# Designing a nanobody against a DUF2286 protein

A tyrosine in a surface loop, offering a flat ring for packing and a hydroxyl for hydrogen bonding, was the most distinctive residue of the site considered here. It belonged to the target, a DUF2286 domain-containing protein from Ignisphaera, and the sequence used may be a single domain of that protein. The binder was a nanobody of 118 residues. All structures and outcomes below came from computational prediction and assessment of the interface, and none was measured.

Target: MSREWIDRLKKVFEELGISYEIEEAVRIHINDMIVQISEGGEGEMNVSISVALPSSEVSVDDVSKYARDIEKAFNLAARLNRGELLYELDTSLPSYPTLYITRVYRDKDALVNDLINALRSVVHGSTVSSH

Starting nanobody: EVQLVESGGGLVQAGGSLRLSCAASGSTFSHLAMRWYRQAPGKQRELVASILAGGTTTYVDSVKGRFTISRDNAENTLYLQMNSLKPEDTAVYYCWDLVVFSGKEEYWGQGTQVTVSS

Predicted complex (target, then binder):
């Protein structure tokens, strides 16, 4: 099966210095976040942003350490605005609560274009001098 | 499959230092977080320190300023530097790894004993 959308994204990941893994889905690492790009049923494409939330064991002084990635996650999701938006809170592991923000596209080219633009904005905004 | 092997435990006098290591094999998977837990005799297992995928660290209040969690990505090894040790730090210390494979999967080490004498 052709994986042309993966090849287009790999070029951009390498250009931006984004670490990635490819198994049954493409996973990329932005700070402490995991962003997974995968094919769904019947032509759907999913972008799922995984963000760690502070558990009850996190002290008040450390809560702000999570805020930057939460903000980046919302910014990234907002830029994927042609996809359906899904929120999911996973507390099945109470010591590691996770917010998933998923955008579902029905057009692979639209997702790839929106994601490339979003990553360039988010990564560029995070670093000024080095990549 | 991830396997975790701890080392570095032992007996130390109060005020002393130890460095725990946890070597993780199978590290080609995404690591969401790695942690140190400890369990003292007769007590429940408790979180000591956590490090997230991008390097963000958190600590339980009782060890802040004394313990430092770190990870060596090249060696795929988790560390816990323990300074200014107190008798109440006596416990079995466990390495914990949360990875993404087909879903979130937890792995535990077998533990290493730390004993702090007064």
């Amino acid at each position: 099966m052709s994986r042309e959308w993966i090849d287009r994204l790999k070029k951009v990941f390498e250009e931006l210095g984004i670490s990635y893994e490819i198994e049954e889905a493409v996973r990329i690492h932005i700070n402490d976040m995991i962003v997974q790009i995968s094919e769904g049923g019947e032509g759907e494409m999913n972008v799922s942003i995984s963000v760690a939330l502070p558990s009850s064991e996190v002290s008040v002084d450390d809560v702000s350490k999570y805020a930057r990635d939460i903000e980046k996650a919302f910014n990234l999701a907002a830029r994927l605005n042609r996809g359906e938006l899904l929120y999911e809170l996973d507390t099945s592991l109470p010591s590691y609560p996770t917010l998933y923000i998923t955008r579902v596209y029905r057009d692979k080219d639209a997702l790839v274009n929106d994601l490339i633009n979003a990553l360039r904005s988010v990564v560029h905004g995070s670093t000024v001098s080095s990549h | 499959e991830v396997q975790l092997v701890e080392s570095g435990g032992g007996l130390v006098q109060a005020g002393g230092s130890l460095r725990l290591s946890c070597a993780a094999s199978g590290s080609t998977f995404s690591h969401l977080a790695m942690r140190w837990y400890r369990q003292a005799p007769g007590k429940q297992r408790e979180l000591v320190a956590s490090i997230l995928a991008g390097g963000t660290t958190t600590y339980v209040d009782s060890v802040k300023g004394r313990f430092t969690i770190s990870r060596d990505n090249a060696e795929n090894t988790l560390y816990l530097q323990m300074n200014s040790l107190k008798p109440e730090d006596t416990a079995v210390y466990y390495c914990w790894d949360l990875v993404v494979f087909s879903g979130k999967e937890e792995y535990w080490g077998q533990g290493t004993q730390v004993t702090v004498s007064s």

Residues are numbered sequentially along each chain, without an antibody numbering scheme. In the starting model, the tyrosine, target Y96, touched L32 and A33 of the binder's first binding loop (CDR1) and L98 of its third (CDR3). The second loop (CDR2) lay against target D32 and a helix carrying target D62, K65 and Y66. Each variant was made from the best design so far and compared with it.

1. The first variant combined L to F at position 32 in CDR1 with G to Y at position 54 in CDR2, and was predicted to be severely damaging. Binder L32 had packed on target I34 and Y96, while the backbone of binder G54 had hydrogen-bonded to target N31 and D32. With the two aromatic rings in place, no reliable binding pose emerged. Crowding was a plausible cause, although the effect could not be assigned to either swap alone.

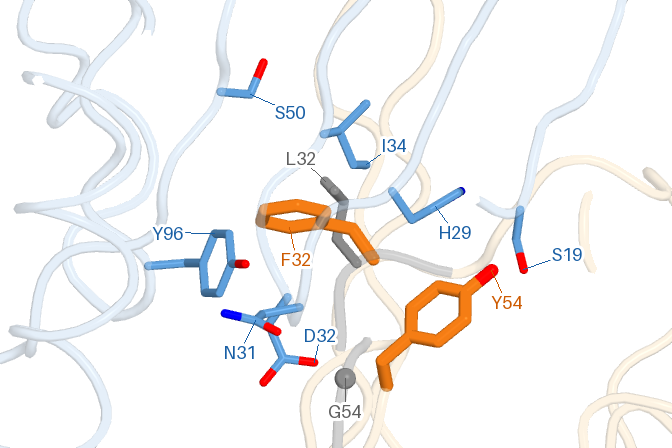
Binder L to F at position 32 and G to Y at position 54 near target N31, D32, I34 and Y96, with old side chains gray, new ones orange and target residues blue. Throughout, dashed lines are the polar contacts of just the one model drawn; the text counts only contacts that most of the models share.

2. The calculation disfavored A to L at position 53 in CDR2. The methyl group of binder A53 had rested against target D32, and the leucine variant could not be placed on the target with confidence. A larger hydrocarbon may have been hard to fit beside a carboxylate that accepted hydrogen bonds from the neighboring binder residues.

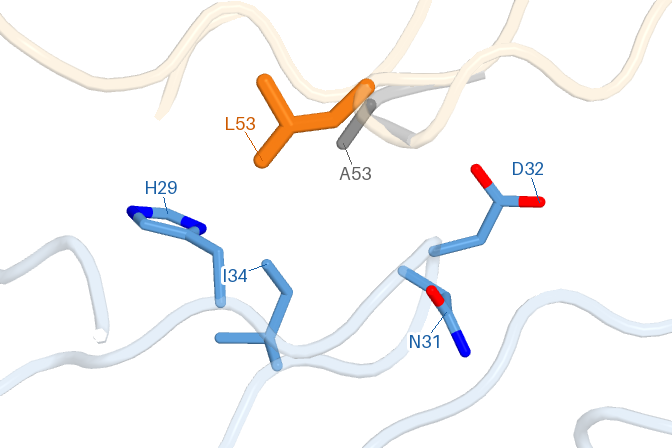
Binder A to L at position 53, with target H29, N31, D32 and I34.

3. G to A at position 54, made on its own, was strongly disfavored. The backbone hydrogen bonds from binder G54 to target N31 and D32 gave way to an uncertain pose, although only a methyl group had been added. Glycine can adopt backbone angles that are costly for other residues, and this CDR2 turn probably needed that freedom or the space left by the absent side chain.

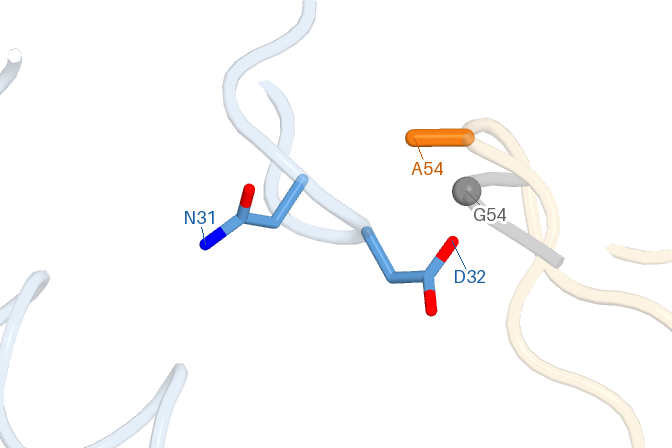
Binder G to A at position 54, beside target N31 and D32.

4. Swapping R to T at position 35, at the end of CDR1, was predicted to be highly damaging. Binder R35 had packed on target S95 and hydrogen-bonded to both its side chain and its backbone. The threonine variant had no dependable pose. Threonine can also donate a hydrogen bond, but it was probably too short to reach the target loop.

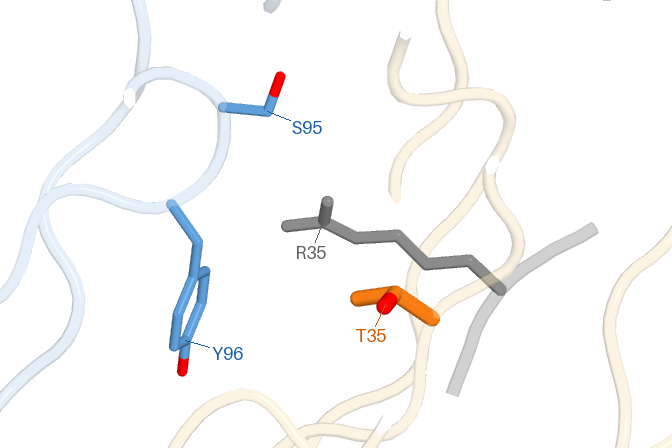
Binder R to T at position 35, with target S95 and Y96.

5. The calculation weighed heavily against K to Y at position 104 in CDR3. Binder K104 had formed a salt bridge with target D90 and a hydrogen bond with target T98, and with tyrosine the model failed to settle on a binding arrangement. The likely loss was the positive charge, carried on a flexible chain that could reach both partners.

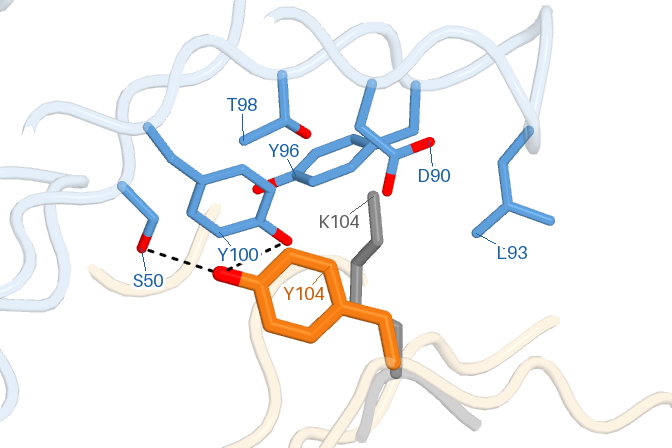
Binder K to Y at position 104, among target D90, L93, Y96, T98 and Y100.

6. R to W at position 35 was predicted to be very damaging. No trustworthy pose replaced the one in which binder R35 bonded to target S95. Tryptophan is large and has a hydrogen-bond donor, but its ring is rigid and uncharged. Taken with the threonine variant, this suggested that the position needed arginine's particular combination of reach and polar tip.

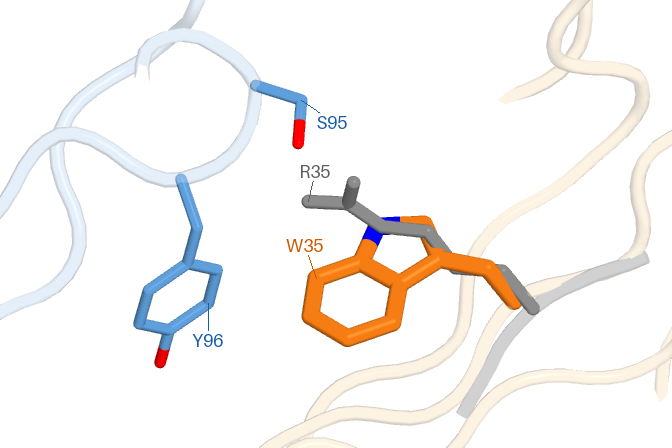
Binder R to W at position 35 near target S95 and Y96, with the variant laid onto the earlier design's pose.

7. Pairing R to V at position 35 with L to R at position 52 in CDR2 was strongly disfavored by the calculation. Binder R35 had bonded to target S95 and binder L52 had packed on target D32 and Y66, whereas the variant's placement was unresolved. Valine has no side-chain donor, and the earlier swaps at position 35 suggested that losing that arginine could have been enough. Little could therefore be concluded about arginine at position 52.

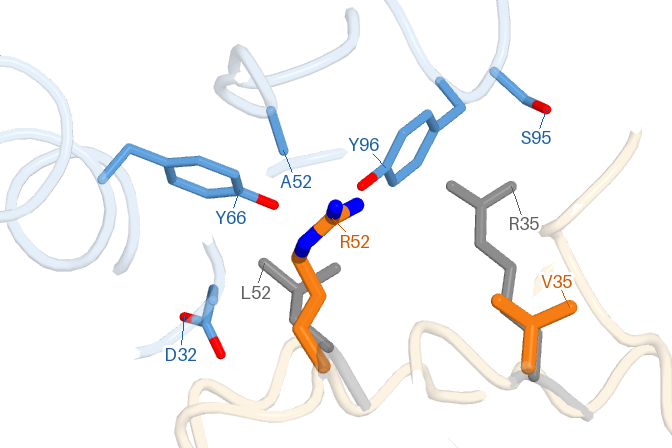
Binder R to V at position 35 and L to R at position 52, laid onto the earlier design's pose, with target D32, Y66, S95 and Y96.

8. T to V at position 56 in CDR2 was predicted to be severely damaging. Binder T56 had hydrogen-bonded to target D32 and packed on target K65, and the valine variant yielded no convincing complex. The two residues have nearly the same shape, but valine carries a methyl where threonine has a hydroxyl. That pointed to the hydrogen bond with the aspartate as the important feature.

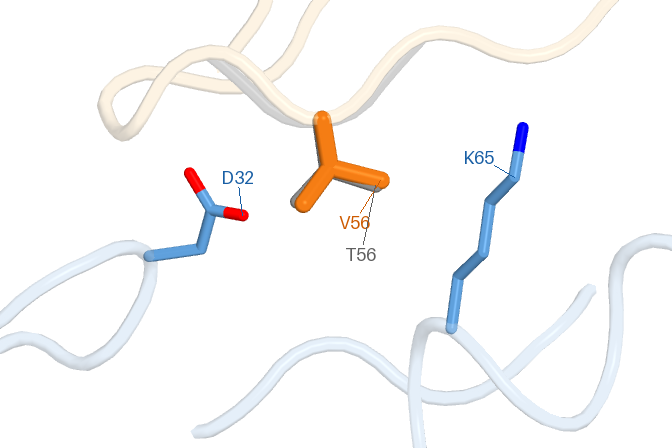
Binder T to V at position 56, with target D32 and K65.

9. The calculation favored F to W at position 29 in CDR1. Binder F29 had packed on target E23, yet the tryptophan held no consistent contact with the target, so the contacts did not explain the gain. This variant became the best design so far, and W29 was carried forward.

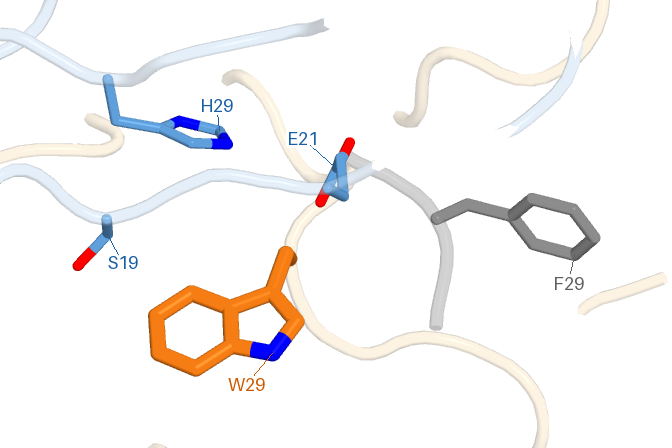
Binder F to W at position 29 near target S19, E21 and H29, with the old binder laid onto the new pose.

10. E to L at position 106 in CDR3 was predicted to be highly damaging. Binder E106 had only grazed target L93, and the leucine variant gave no reliable pose. Placing one leucine beside another might have seemed a good match, and so light a contact did not account for the size of the loss. The glutamate may have mattered for the shape or polarity of CDR3 itself.

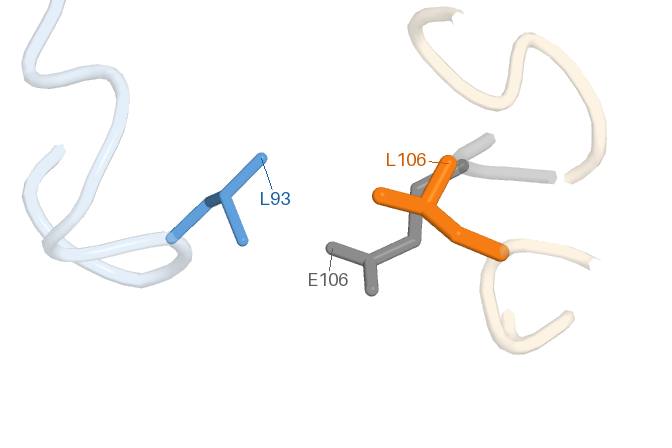
Binder E to L at position 106 beside target L93, with the variant laid onto the earlier design's pose.

11. Together, L to S at position 32 and L to Y at position 52 were predicted to be advantageous. Binder S32 gave up leucine's packing on target I34, but stayed against target Y96 and added a hydrogen bond to it. Binder Y52 packed on target D32, K65 and Y96 and hydrogen-bonded to target Y66, which leucine had only packed against. Elsewhere, binder W29 settled on target Y20, I28 and H29, while binder R35 lost its packing and side-chain bond with target S95, and binder G54 its bond to target N31. Both new residues brought hydroxyls to a tyrosine-rich surface, which may explain the gain, though their contributions could not be separated. Both were kept in the best design so far.

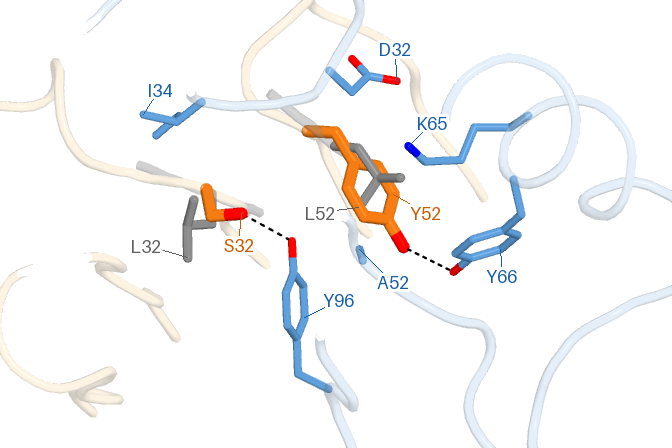
Binder L to S at position 32 and L to Y at position 52, with target D32, I34, K65, Y66 and Y96.

12. A variant with S to M at position 32 and G to A at position 54 was strongly disfavored. Binder M32 still packed on target Y96, now hydrogen-bonding through its backbone. Binder A54 kept the backbone bond to target D32 and added packing on target N31 and D32, and CDR3 gained contacts with target R27 and T98. However, binder G55 and T56 lost their backbone bonds to target D32, and binder W29 left target I28. Because the alanine had already been damaging alone, a disturbed CDR2 turn was a reasonable explanation, and the effect of methionine remained unknown.

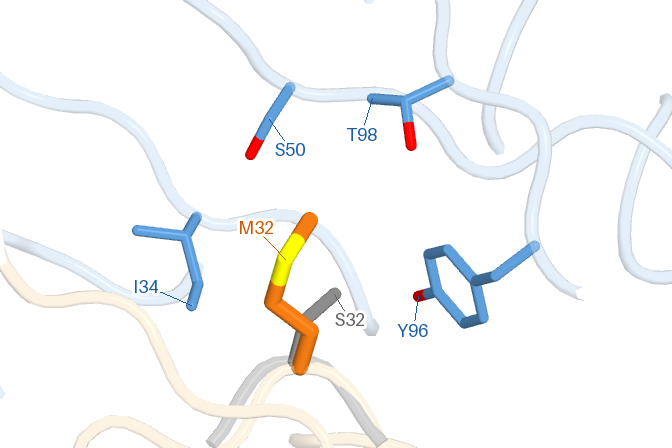
Binder S to M at position 32, with target I34, S50, Y96 and T98.

13. W to V at position 29 combined with K to F at position 104 was predicted to be very damaging. Binder V29 retained packing on target S19, Y20, E21 and I28 and made a backbone bond to target E21, but lost tryptophan's contacts with target R27 and H29. Binder F104 merely packed on target Y100, where lysine had made a salt bridge to target D90 and hydrogen bonds to target T98 and the backbone of target D90 and Y96. New backbone bonds from binder G54 to target N31 and binder F101 to target R27 did not compensate. The result agreed with the earlier loss of this lysine, although the valine may have contributed too.

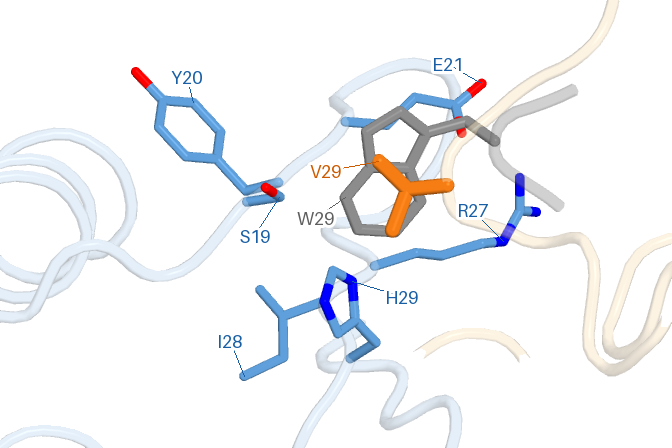
Binder W to V at position 29, with target S19, Y20, E21, R27, I28 and H29.

14. F to Y at position 101 in CDR3 was predicted to be tolerated, with essentially no net change. Binder F101 had packed across target I34, Q36, S48, S50 and Y100. The tyrosine kept target I34 and Q36 and touched target R27 in place of the others, while binder S32 lost its hydrogen bond to target Y96. Either ring seemed able to lie on these strands, and the best design so far retained phenylalanine.

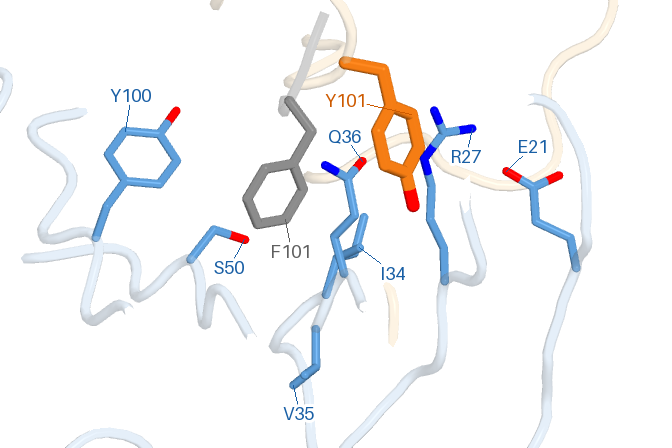
Binder F to Y at position 101, with target R27, I34, Q36, S50 and Y100.

15. The calculation was indifferent to S to P at position 30 in CDR1. Binder S30 had only brushed target E21, R27 and I34, whereas proline packed on target I34. Binder G54 regained its backbone bond to target N31, and binder W29 lost contact with target E21 and I28. These small gains and losses apparently offset each other, and the serine stayed.

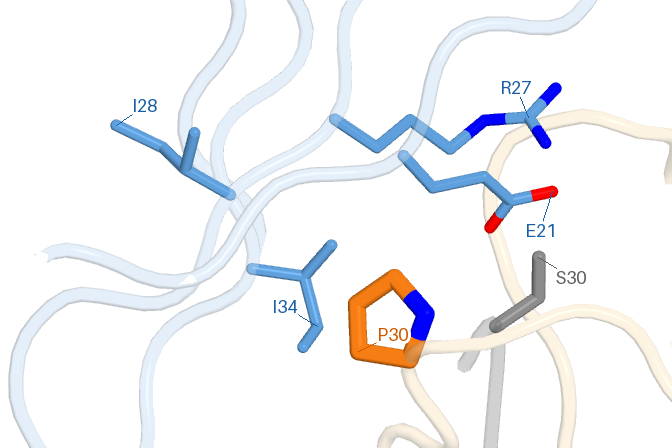
Binder S to P at position 30, with target E21, R27, I28 and I34.

16. Y to I at position 52 was predicted to be severely damaging. Binder Y52 had spanned target D32, K65 and Y96 and hydrogen-bonded to target Y66, and the isoleucine variant had no credible pose. Leucine had served here earlier, so the missing ring and hydroxyl were probably not the whole explanation. Isoleucine branches closer to the backbone and may have fitted poorly, or the tyrosine may have become more important once binder position 32 was a small serine.

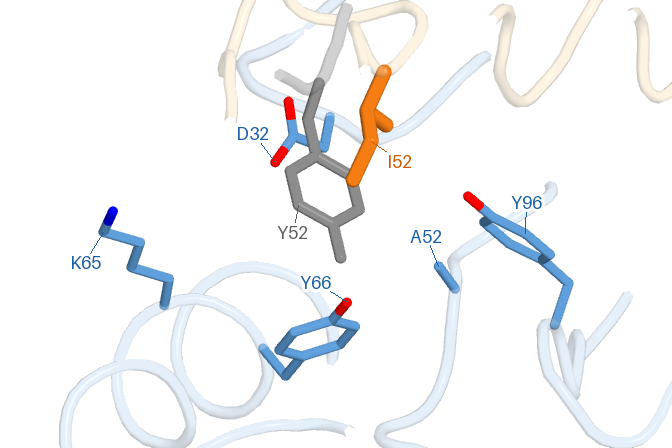
Binder Y to I at position 52, with target D32, K65, Y66 and Y96.

17. G to N at position 54 was heavily disfavored by the calculation. Binder G54 had made a backbone hydrogen bond to target D32, and with asparagine the complex could not be modelled confidently. Asparagine often substitutes for glycine in turns, so this result, alongside those with alanine and tyrosine, suggested that any side chain was difficult to accommodate here.

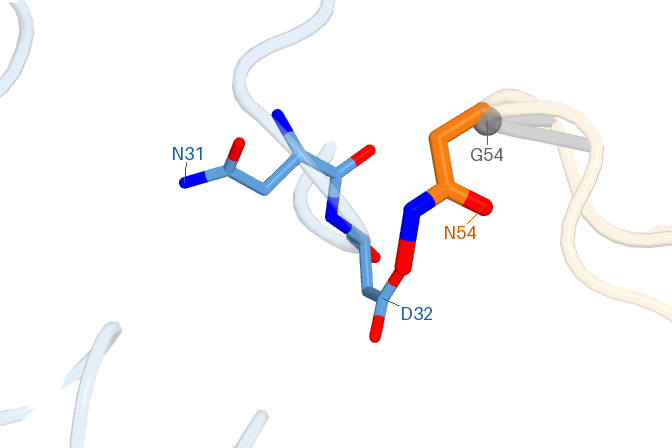
Binder G to N at position 54, beside target N31 and D32.

18. Shortening L to V at position 98 in CDR3 was predicted to be advantageous. Both binder residues packed on target Y96, and the differences appeared nearby. Binder R35 gained packing on target Y96, and binder V100 gained packing and a backbone hydrogen bond with target Y100. The smaller side chain may have let its neighbors sit closer to the target, and the swap was kept.

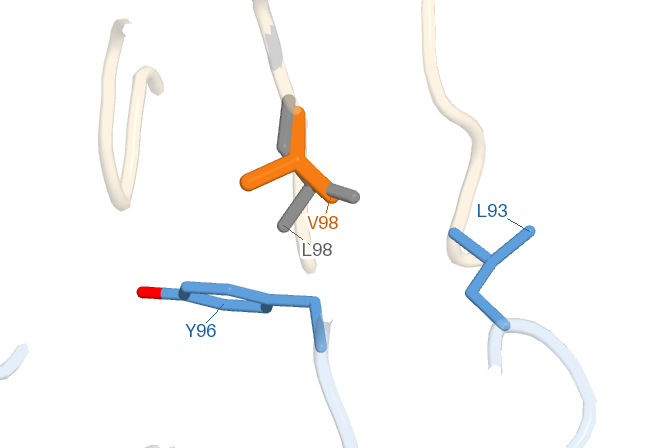
Binder L to V at position 98, with target L93 and Y96.

The best design overall carried W29, S32, Y52 and V98. The calculation favored it by a large margin over the starting nanobody and gave it a confident interface, although whether it really binds remained unknown.

Final nanobody: EVQLVESGGGLVQAGGSLRLSCAASGSTWSHSAMRWYRQAPGKQRELVASIYAGGTTTYVDSVKGRFTISRDNAENTLYLQMNSLKPEDTAVYYCWDVVVFSGKEEYWGQGTQVTVSS

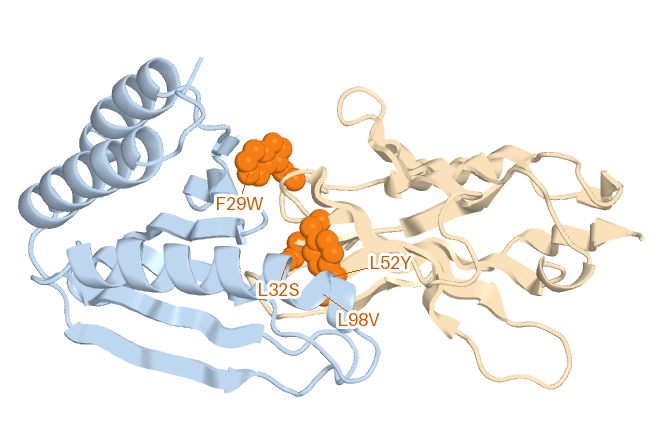
The final complex, with the target pale blue, the binder pale orange and the side chains that differ from the start shown as orange spheres.

For this target, the predictions favored a binder that enclosed target Y96 closely while satisfying the polar groups around it. Binder S32, A33 and V98 supplied compact side chains against the ring, and binder Y52 linked it to target K65 and Y66, with S32 and Y52 favored as a pair. Target D32 was best met by a CDR2 turn with a small residue at position 53, glycine at 54 and a hydroxyl at 56. Long, positively charged side chains were preferred at binder position 35, reaching the backbone of target S95, and at position 104, pairing with target D90 and T98. On the target's strands, the models favored tryptophan at binder position 29 and accepted either phenylalanine or tyrosine at 101, while position 30 tolerated proline.

The predictions argued against adding bulk at binder positions 53 and 54, placing isoleucine at 52, and exchanging R35, T56, K104 or even the lightly engaged E106 for residues that lacked their charge or hydrogen-bonding ability.